Review of a minibinder against a Chloroflexota ABM domain-containing protein

This site, on an ABM domain-containing protein from Chloroflexota, posed a problem of mixed chemistry. Its helices and loops placed acidic side chains among nonpolar surfaces, small polar groups and exposed backbone. Burying nonpolar surface generally helps association, while taking a charged or polar group out of water is costly unless it finds a partner.

Target sequence: MICYTTTFLAVPGFEKEVMTILREHVKQSKKEQGLIASQAYRSETEPRRFFVYHVFTDSADNDVRRATKFYGEYILASLHGMFDTESLLMDRYQPITEVDSRHLKTTGA

Starting binder, 86 residues: MSFFEKGFRKAVSRAERLMEEGDYKKAIQLIKNALESSKEVFIERFGKDGEKLINLAKELKSLNSDEEIKKAMDEVFELLDKALSQ

Predicted starting complex, target first:
């Protein structure tokens, strides 16, 4: 299991379009085989800064190529012209905790 | 279609929509940003057509007449479609 992170500054005036694209991207990414989770966020202190992460099932190096293509096609291609490319930071994280279902509510049995 | 071409086709579609909505400044900015962020790849891949696109994009922000902007953007869209169809 591996988490890929992406952060960037939207070009001034394109923040709303970036939000729309990221919402659609996250929605459509649920169909991607091997993708466990994805979320997109807008910075509270830098309103042009966005953060996106994707968690994939595999941590093997053969999935790096798949993840790179996924990021290229679904984030960078879709946002082309709307973010400051010099602000782009991408990184990779190994999980230190497991995904769980602790958010399940018990009905009081 | 390559990732590079897919990104440009999406940018073109968005810019065409902005032109249809009358938001010429935003359409120009989008195309300029898209070309500038990958201009070295464009020049390397498309030669003289790529240089023409980069030069045309540099001149877009100096246009003040809607008619001049529409004409220039139509030329940009034609050149991009030609370049990306190779």
């Amino acid at each position: 299991m591996i988490c890929y992170t992406t952060t960037f500054l939207a070009v001034p005036g394109f923040e709303k379009e970036v939000m729309t694209i990221l919402r659609e991207h996250v929605k459509q990414s649920k169909k991607e085989q091997g993708l466990i989770a994805s979320q997109a966020y807008r910075s509270e202190t830098e309103p042009r800064r966005f953060f996106v992460y994707h968690v994939f099932t595999d941590s093997a190096d053969n999935d790096v190529r798949r993840a790179t293509k996924f990021y290229g096609e679904y984030i960078l291609a879709s946002l082309h012209g709307m973010f400051d490319t010099e602000s782009l930071l991408m990184d990779r994280y190994q999980p230190i905790t497991e995904v769980d279902s602790r958010h399940l509510k018990t009905t009081g049995a | 279609m390559s990732f590079f071409e897919k990104g440009f086709r999406k940018a073109v579609s968005r810019a065409e929509r902005l032109m249809e909505e009358g938001d010429y400044k935003k359409a120009i900015q989008l195309i300029k940003n898209a070309l500038e962020s990958s201009k070295e790849v464009f020049i390397e891949r498309f030669g003289k057509d790529g240089e023409k696109l980069i030069n045309l994009a540099k001149e877009l922000k100096s246009l003040n007449s809607d008619e001049e902007i529409k004409k220039a953007m139509d030329e940009v869209f034609e050149l991009l479609d030609k370049a990306l169809s190779q």

The structures and the changes in binding described here were all computed, not measured. Each round applied one or more mutations to the incumbent, the best binder design up to that point.

In round 1, the lysine 26 to alanine variant was predicted to bind far less tightly than the incumbent, and was dropped. Lys26, on binder helix 2, had formed a salt bridge with target Glu17, lain against Phe14 and hydrogen bonded to the Gly13 backbone. The variant could not be placed reliably on the target. Alanine lacks both lysine's hydrocarbon stem and its charged tip, so the mutation probably removed an anchor.

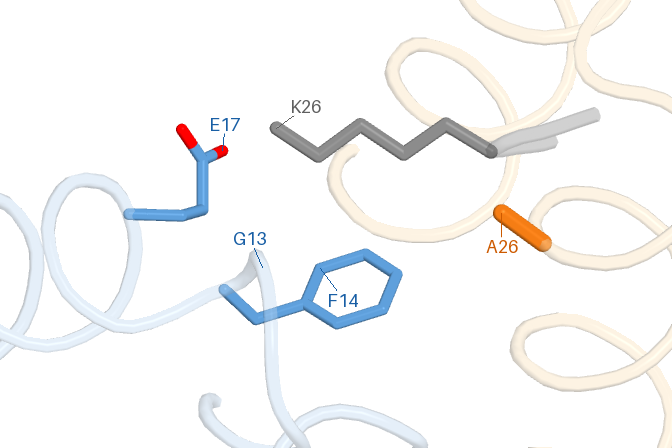
Lysine 26 to alanine, with the old side chain in gray, the new one in orange and target Gly13, Phe14 and Glu17 in blue. In every panel, a dashed line is a polar contact in that particular model; the text counts only contacts that most of the models share.

Round 2 combined lysine 6 to phenylalanine and phenylalanine 8 to leucine on helix 1 with lysine 26 to phenylalanine and alanine 34 to proline on helix 2. Of the two designs, the incumbent remained by far the better predicted binder. The lysines had paired with target Glu73 and Glu17, while binder Phe8 and the Ala34 backbone had engaged target His80. No dependable binding arrangement emerged. Both the lost charges and proline's tendency to disrupt helices were plausible causes.

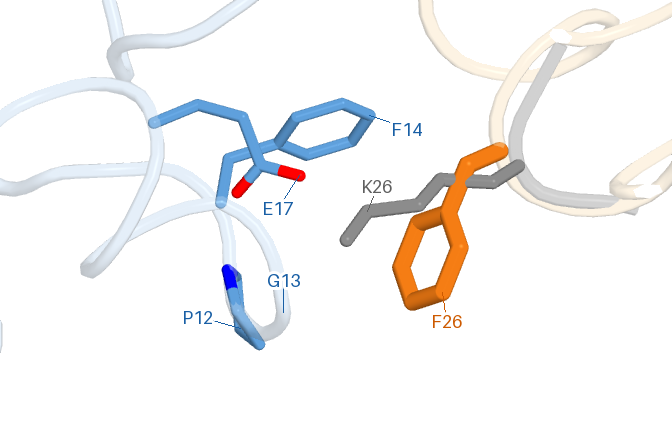
Lysine 26 to phenylalanine, overlaid on the earlier pose, with target Pro12, Gly13, Phe14 and Glu17.

Under round 3's mutations, alanine 11 to serine, arginine 14 to threonine, leucine 30 to glutamine and alanine 34 to histidine, the modelled interaction was strongly disfavoured, and the incumbent stayed. On helix 1, Ala11 had grazed target His80, and Arg14 had reached target Ile21, Met82 and the Ser78 backbone. On helix 2, Leu30 had covered target Phe14 and Gly81. A polar glutamine may have suited that patch poorly, but the variant's position was too uncertain to tell.

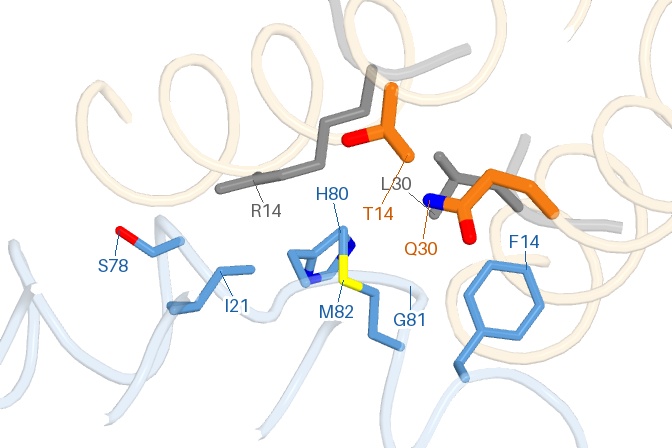
Leucine 30 to glutamine and arginine 14 to threonine, with target Phe14, Ile21, Ser78, Gly81 and Met82.

In round 4, the variant with arginine 14 to lysine and leucine 30 to valine was expected to bind much more weakly, and was discarded. It found no convincing placement, although both mutations preserved chemical class. The shorter side chains might have fallen short of target Ile21 and Phe14, respectively.

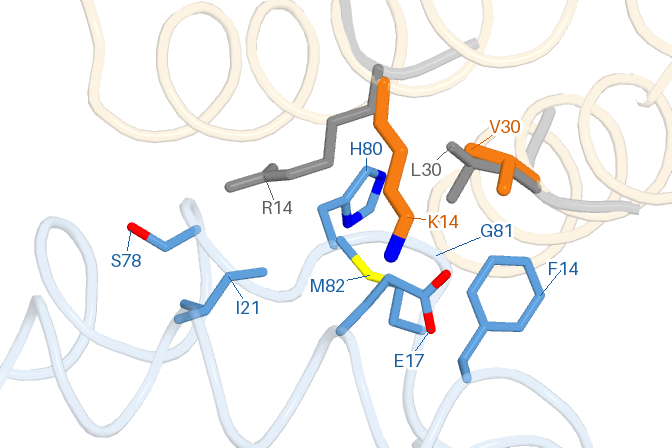
Arginine 14 to lysine and leucine 30 to valine, overlaid on the earlier pose, with target Phe14, Ile21, Ser78 and Met82.

Round 5 set alanine 11 to leucine and asparagine 33 to valine against the incumbent, which remained the better computed binder by a wide margin. Asn33, on binder helix 2, had rested on target Gly81 and hydrogen bonded to its backbone. Valine's side chain cannot make that bond, and leucine may have crowded target His80, though there was no reliable complex in which to check either idea.

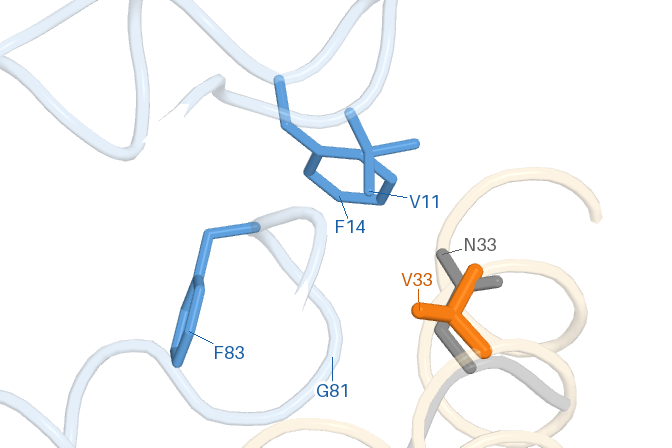
Asparagine 33 to valine, with target Val11, Phe14, Gly81 and Phe83.

With leucine 30 to isoleucine and serine 38 to glutamate in round 6, binding was predicted to be heavily disfavoured, and neither mutation was kept. Ser38, on binder helix 2, had only brushed target His80, and the new contacts could not be assigned. Isoleucine branches nearer the backbone than leucine and may have fitted target Phe14 less well, although the long, charged glutamate could also have been responsible.

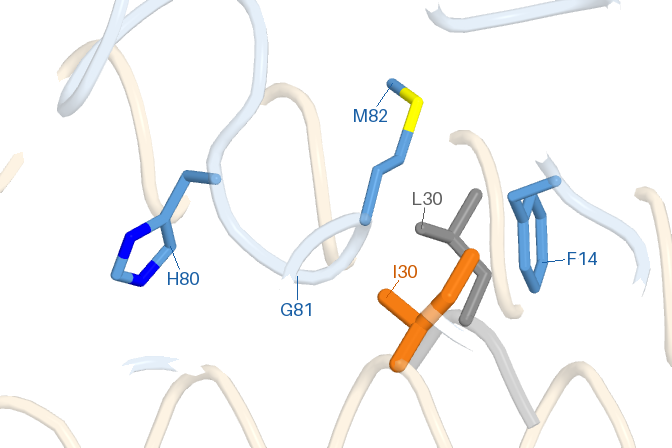
Leucine 30 to isoleucine, with target Phe14, His80, Gly81 and Met82.

Round 7 introduced phenylalanine 3 to methionine, lysine 6 to leucine, asparagine 33 to lysine and alanine 34 to isoleucine. The variant was predicted to bind far less tightly and was set aside. Phe3, at the start of binder helix 1, had spread across target Gly72, Glu73, Leu76 and Ala77. Losing that ring, the charge facing Glu73 and the amide facing Gly81 could each have contributed, and the variant had no well-defined place on the target.

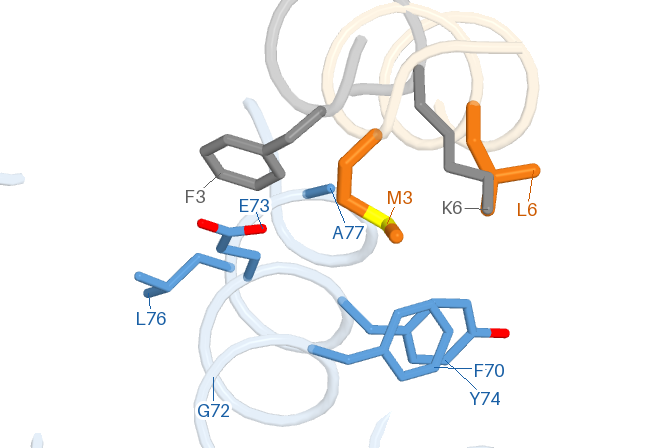
Phenylalanine 3 to methionine and lysine 6 to leucine, with target Gly72, Glu73, Leu76 and Ala77.

Between the incumbent and round 8's glycine 7 to lysine variant, the better predicted binder was the variant, which took its place. Gly7, on binder helix 1, had scarcely reached target Ala77 and His80. Lys7 lay against both, and binder Lys10 gained contact with Ala77. The lysine stem probably filled space that glycine had left empty, and replacing a flexible glycine may also have steadied the helix.

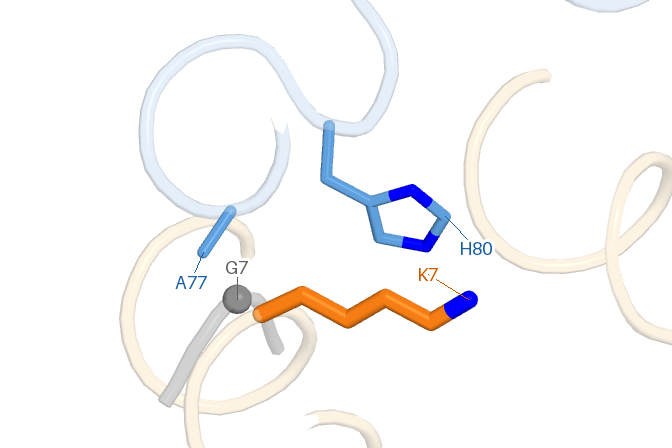
Glycine 7 to lysine, with target Ala77 and His80.

Under lysine 26 to glutamate and leucine 30 to valine in round 9, the computed interaction was sharply disfavoured, and the incumbent held. No trustworthy arrangement was found. An acid in place of the lysine would be expected to repel target Glu17, while valine offered less surface where leucine had touched target Phe14 and Met82.

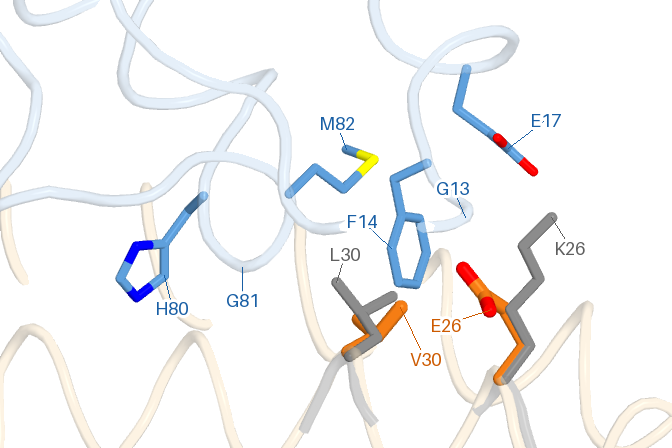
Lysine 26 to glutamate and leucine 30 to valine, overlaid on the earlier pose, with target Gly13, Phe14, Glu17 and Met82.

In round 10, the lysine 10 to glutamine variant was predicted to bind less tightly than the incumbent, and was not retained. From helix 1, Lys10 had lain across target Ala77 and Ser78 and hydrogen bonded to the serine. Gln10 kept the bond but lost the packing, while binder Arg14 regained a bond to the Ser78 backbone. This suggested that lysine's stem, and perhaps its charge, supplied something the hydrogen bonds could not replace.

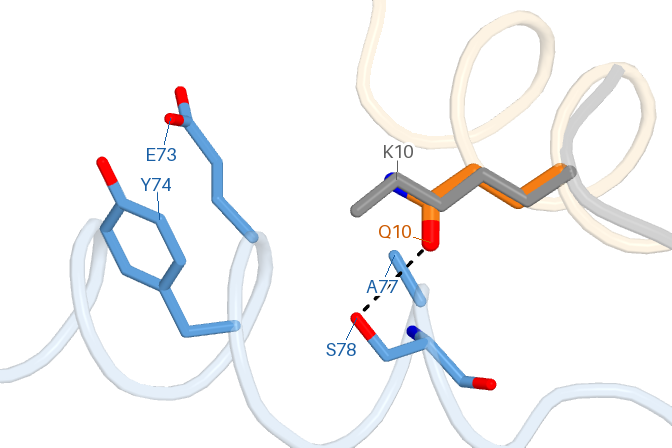
Lysine 10 to glutamine, with target Glu73, Tyr74, Ala77 and Ser78.

Round 11 paired phenylalanine 3 to tyrosine with serine 38 to aspartate. Of the two designs, the variant was the better modelled binder and became the incumbent. Tyr3 stayed against target Glu73 and Ala77 but lost Gly72, and Asp38 only skimmed target His80, as serine had. These contacts did not explain the gain.

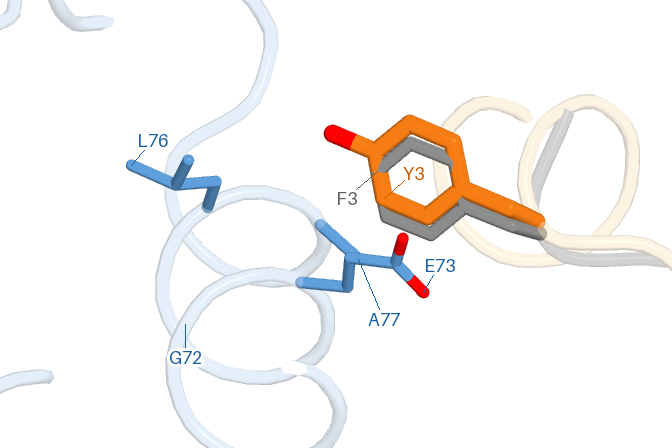
Phenylalanine 3 to tyrosine, with target Gly72, Glu73, Leu76 and Ala77.

With leucine 56 to methionine in round 12, predicted binding was essentially unaffected, and leucine stayed. Neither side chain made steady contact with the target from this position on helix 3, which fitted the neutral result.

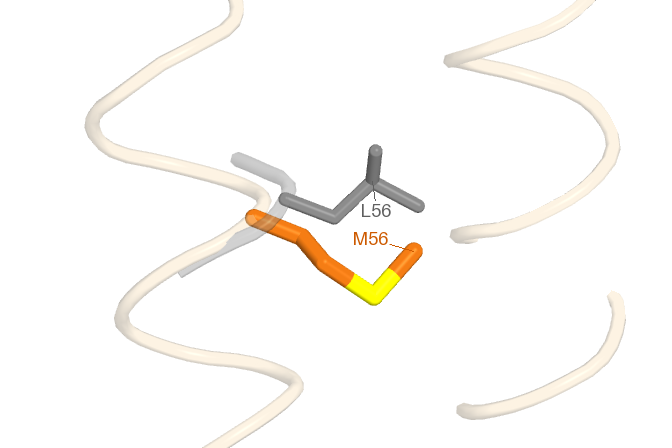
Leucine 56 to methionine, with no target residue near enough to draw.

Round 13's variant, glutamine 29 to leucine with serine 37 to alanine, was expected to bind about as tightly as the incumbent, and was not adopted. On helix 2, Leu29 leaned on target Phe14 as glutamine had, and position 37 remained at the fringe of target His80 and Thr85. Neither polar group appeared essential.

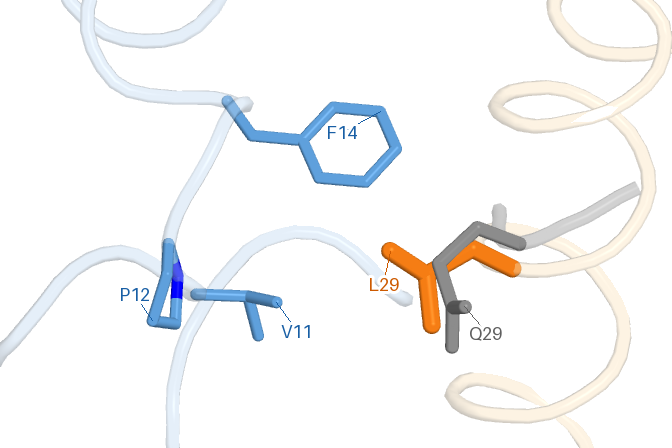
Glutamine 29 to leucine, with target Val11, Pro12 and Phe14.

Round 14 compared tyrosine 3 to glutamine plus lysine 7 to arginine with the incumbent, which remained much the better predicted binder. Arg7 preserved the contacts with target Ala77 and His80, whereas Gln3 kept target Glu73 but lost Ala77. That pointed toward the missing aromatic ring, although a cost from arginine could not be excluded.

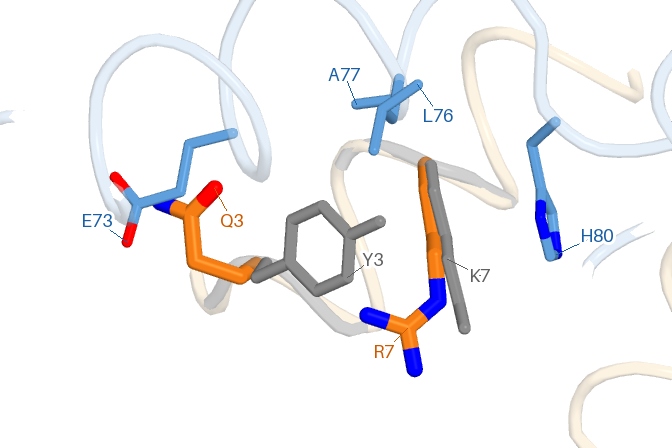
Tyrosine 3 to glutamine and lysine 7 to arginine, with target Glu73, Leu76, Ala77 and His80.

Under round 15's phenylalanine 8 to glutamine, arginine 14 to asparagine, glutamate 16 to lysine and alanine 34 to valine, the computed interaction was favoured, and all four were carried forward. Two binder positions traded roles at target His80: Gln8 replaced packing with a hydrogen bond, while Val34 kept the packing and lost alanine's backbone bond. Asn14 gave up target Ile21, retained Met82 and bonded to the Ser78 backbone. Position 16, on helix 1, had no steady target contact before or after. Better-placed polar partners may have helped, but no single mutation could be credited.

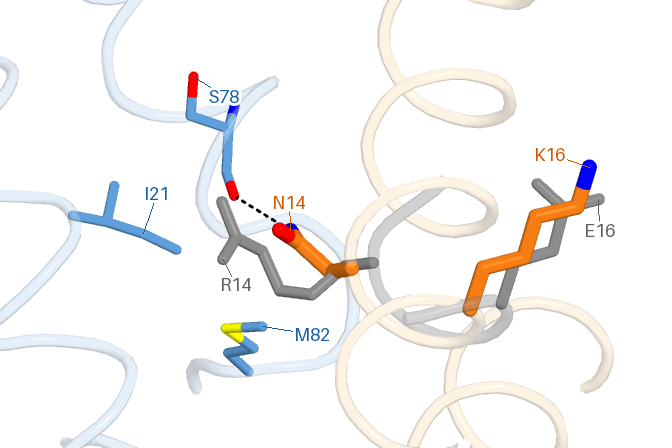
Arginine 14 to asparagine and glutamate 16 to lysine, with target Ile21, Ser78 and Met82.

In round 16, the variant with lysine 26 to tyrosine and aspartate 38 to tyrosine was predicted to bind far more weakly, and was rejected. Binder Asp38 had by then formed a hydrogen bond with target His80. The variant could not be positioned with confidence, perhaps because one tyrosine removed the salt bridge to target Glu17 and the other put a bulky ring beside the histidine.

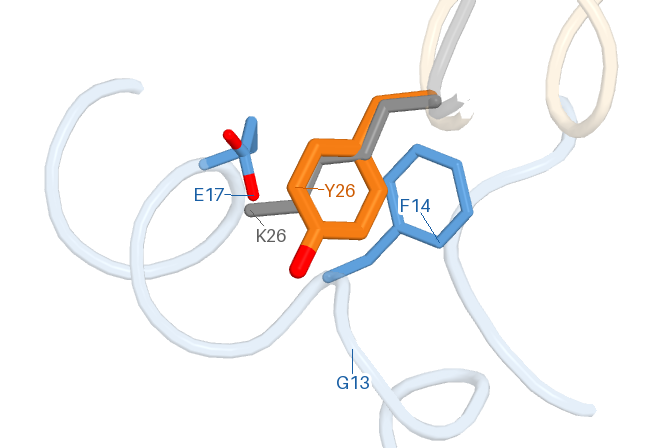
Lysine 26 to tyrosine, overlaid on the earlier pose, with target Gly13, Phe14 and Glu17.

Round 17 brought tyrosine 3 to lysine, lysine 6 to glutamate, lysine 10 to histidine and lysine 26 to phenylalanine. The better predicted binder was the incumbent, by a large margin. The variant sat differently on the target: Lys3 moved to target Phe14, Glu6 grazed target Val11, His10 met target Val11 and Gly81, and Phe26 lay on target Thr68, Gly72 and Leu76. Losing the salt bridges to Glu73 and Glu17 plausibly helped undo the original orientation.

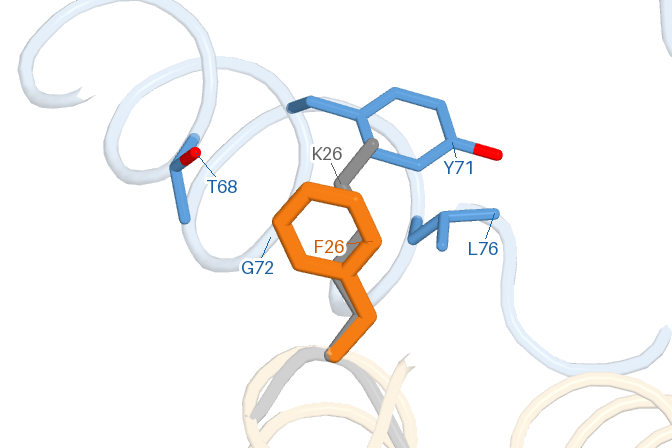
Lysine 26 to phenylalanine, with the old binder overlaid on the new pose, beside target Thr68, Tyr71, Gly72 and Leu76.

The best design overall came from round 15 and carried Tyr3, Lys7, Gln8, Asn14, Lys16, Val34 and Asp38 as its changes. It had a confidently modelled interface and was predicted to bind far better than the starting design.

Final binder: MSYFEKKQRKAVSNAKRLMEEGDYKKAIQLIKNVLESDKEVFIERFGKDGEKLINLAKELKSLNSDEEIKKAMDEVFELLDKALSQ

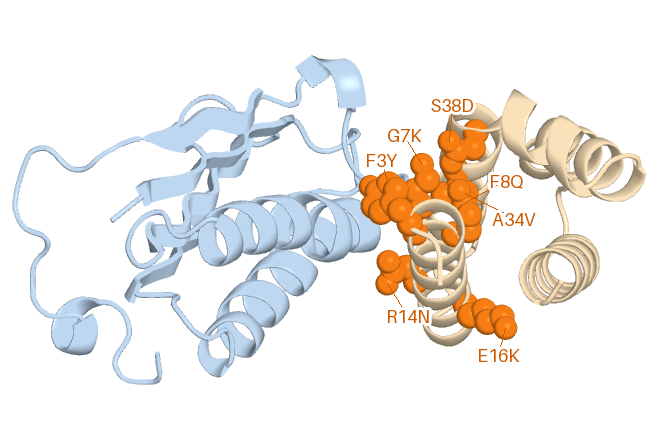
The final complex, with the target in pale blue, the binder in pale orange and side chains that differ from the start as orange spheres.

The predictions favoured a binder that met this site with both charge and hydrocarbon packing. Single mutations supported lysine at 26 against target Gly13, Phe14 and Glu17, at 7 against Ala77 and His80, and at 10 against Ala77 and Ser78. Combined mutations suggested, less firmly, an aromatic ring at 3 over target Ala77, a positive charge at 6 for Glu73, leucine at 30 on Phe14, and asparagine at 33 for the Gly81 backbone. The favoured design also surrounded target His80 with polar Gln8 and Asp38 and nonpolar Val34, and offered Asn14 to the target's Ser78 backbone. Binder positions 29, 37 and 56 tolerated the changes tried.

The predictions argued most clearly against replacing binder Lys26, and also against glutamine at 10. Every variant that altered Lys6, Leu30 or Asn33, or removed the ring at 3, also had much weaker predicted binding, though always alongside other mutations.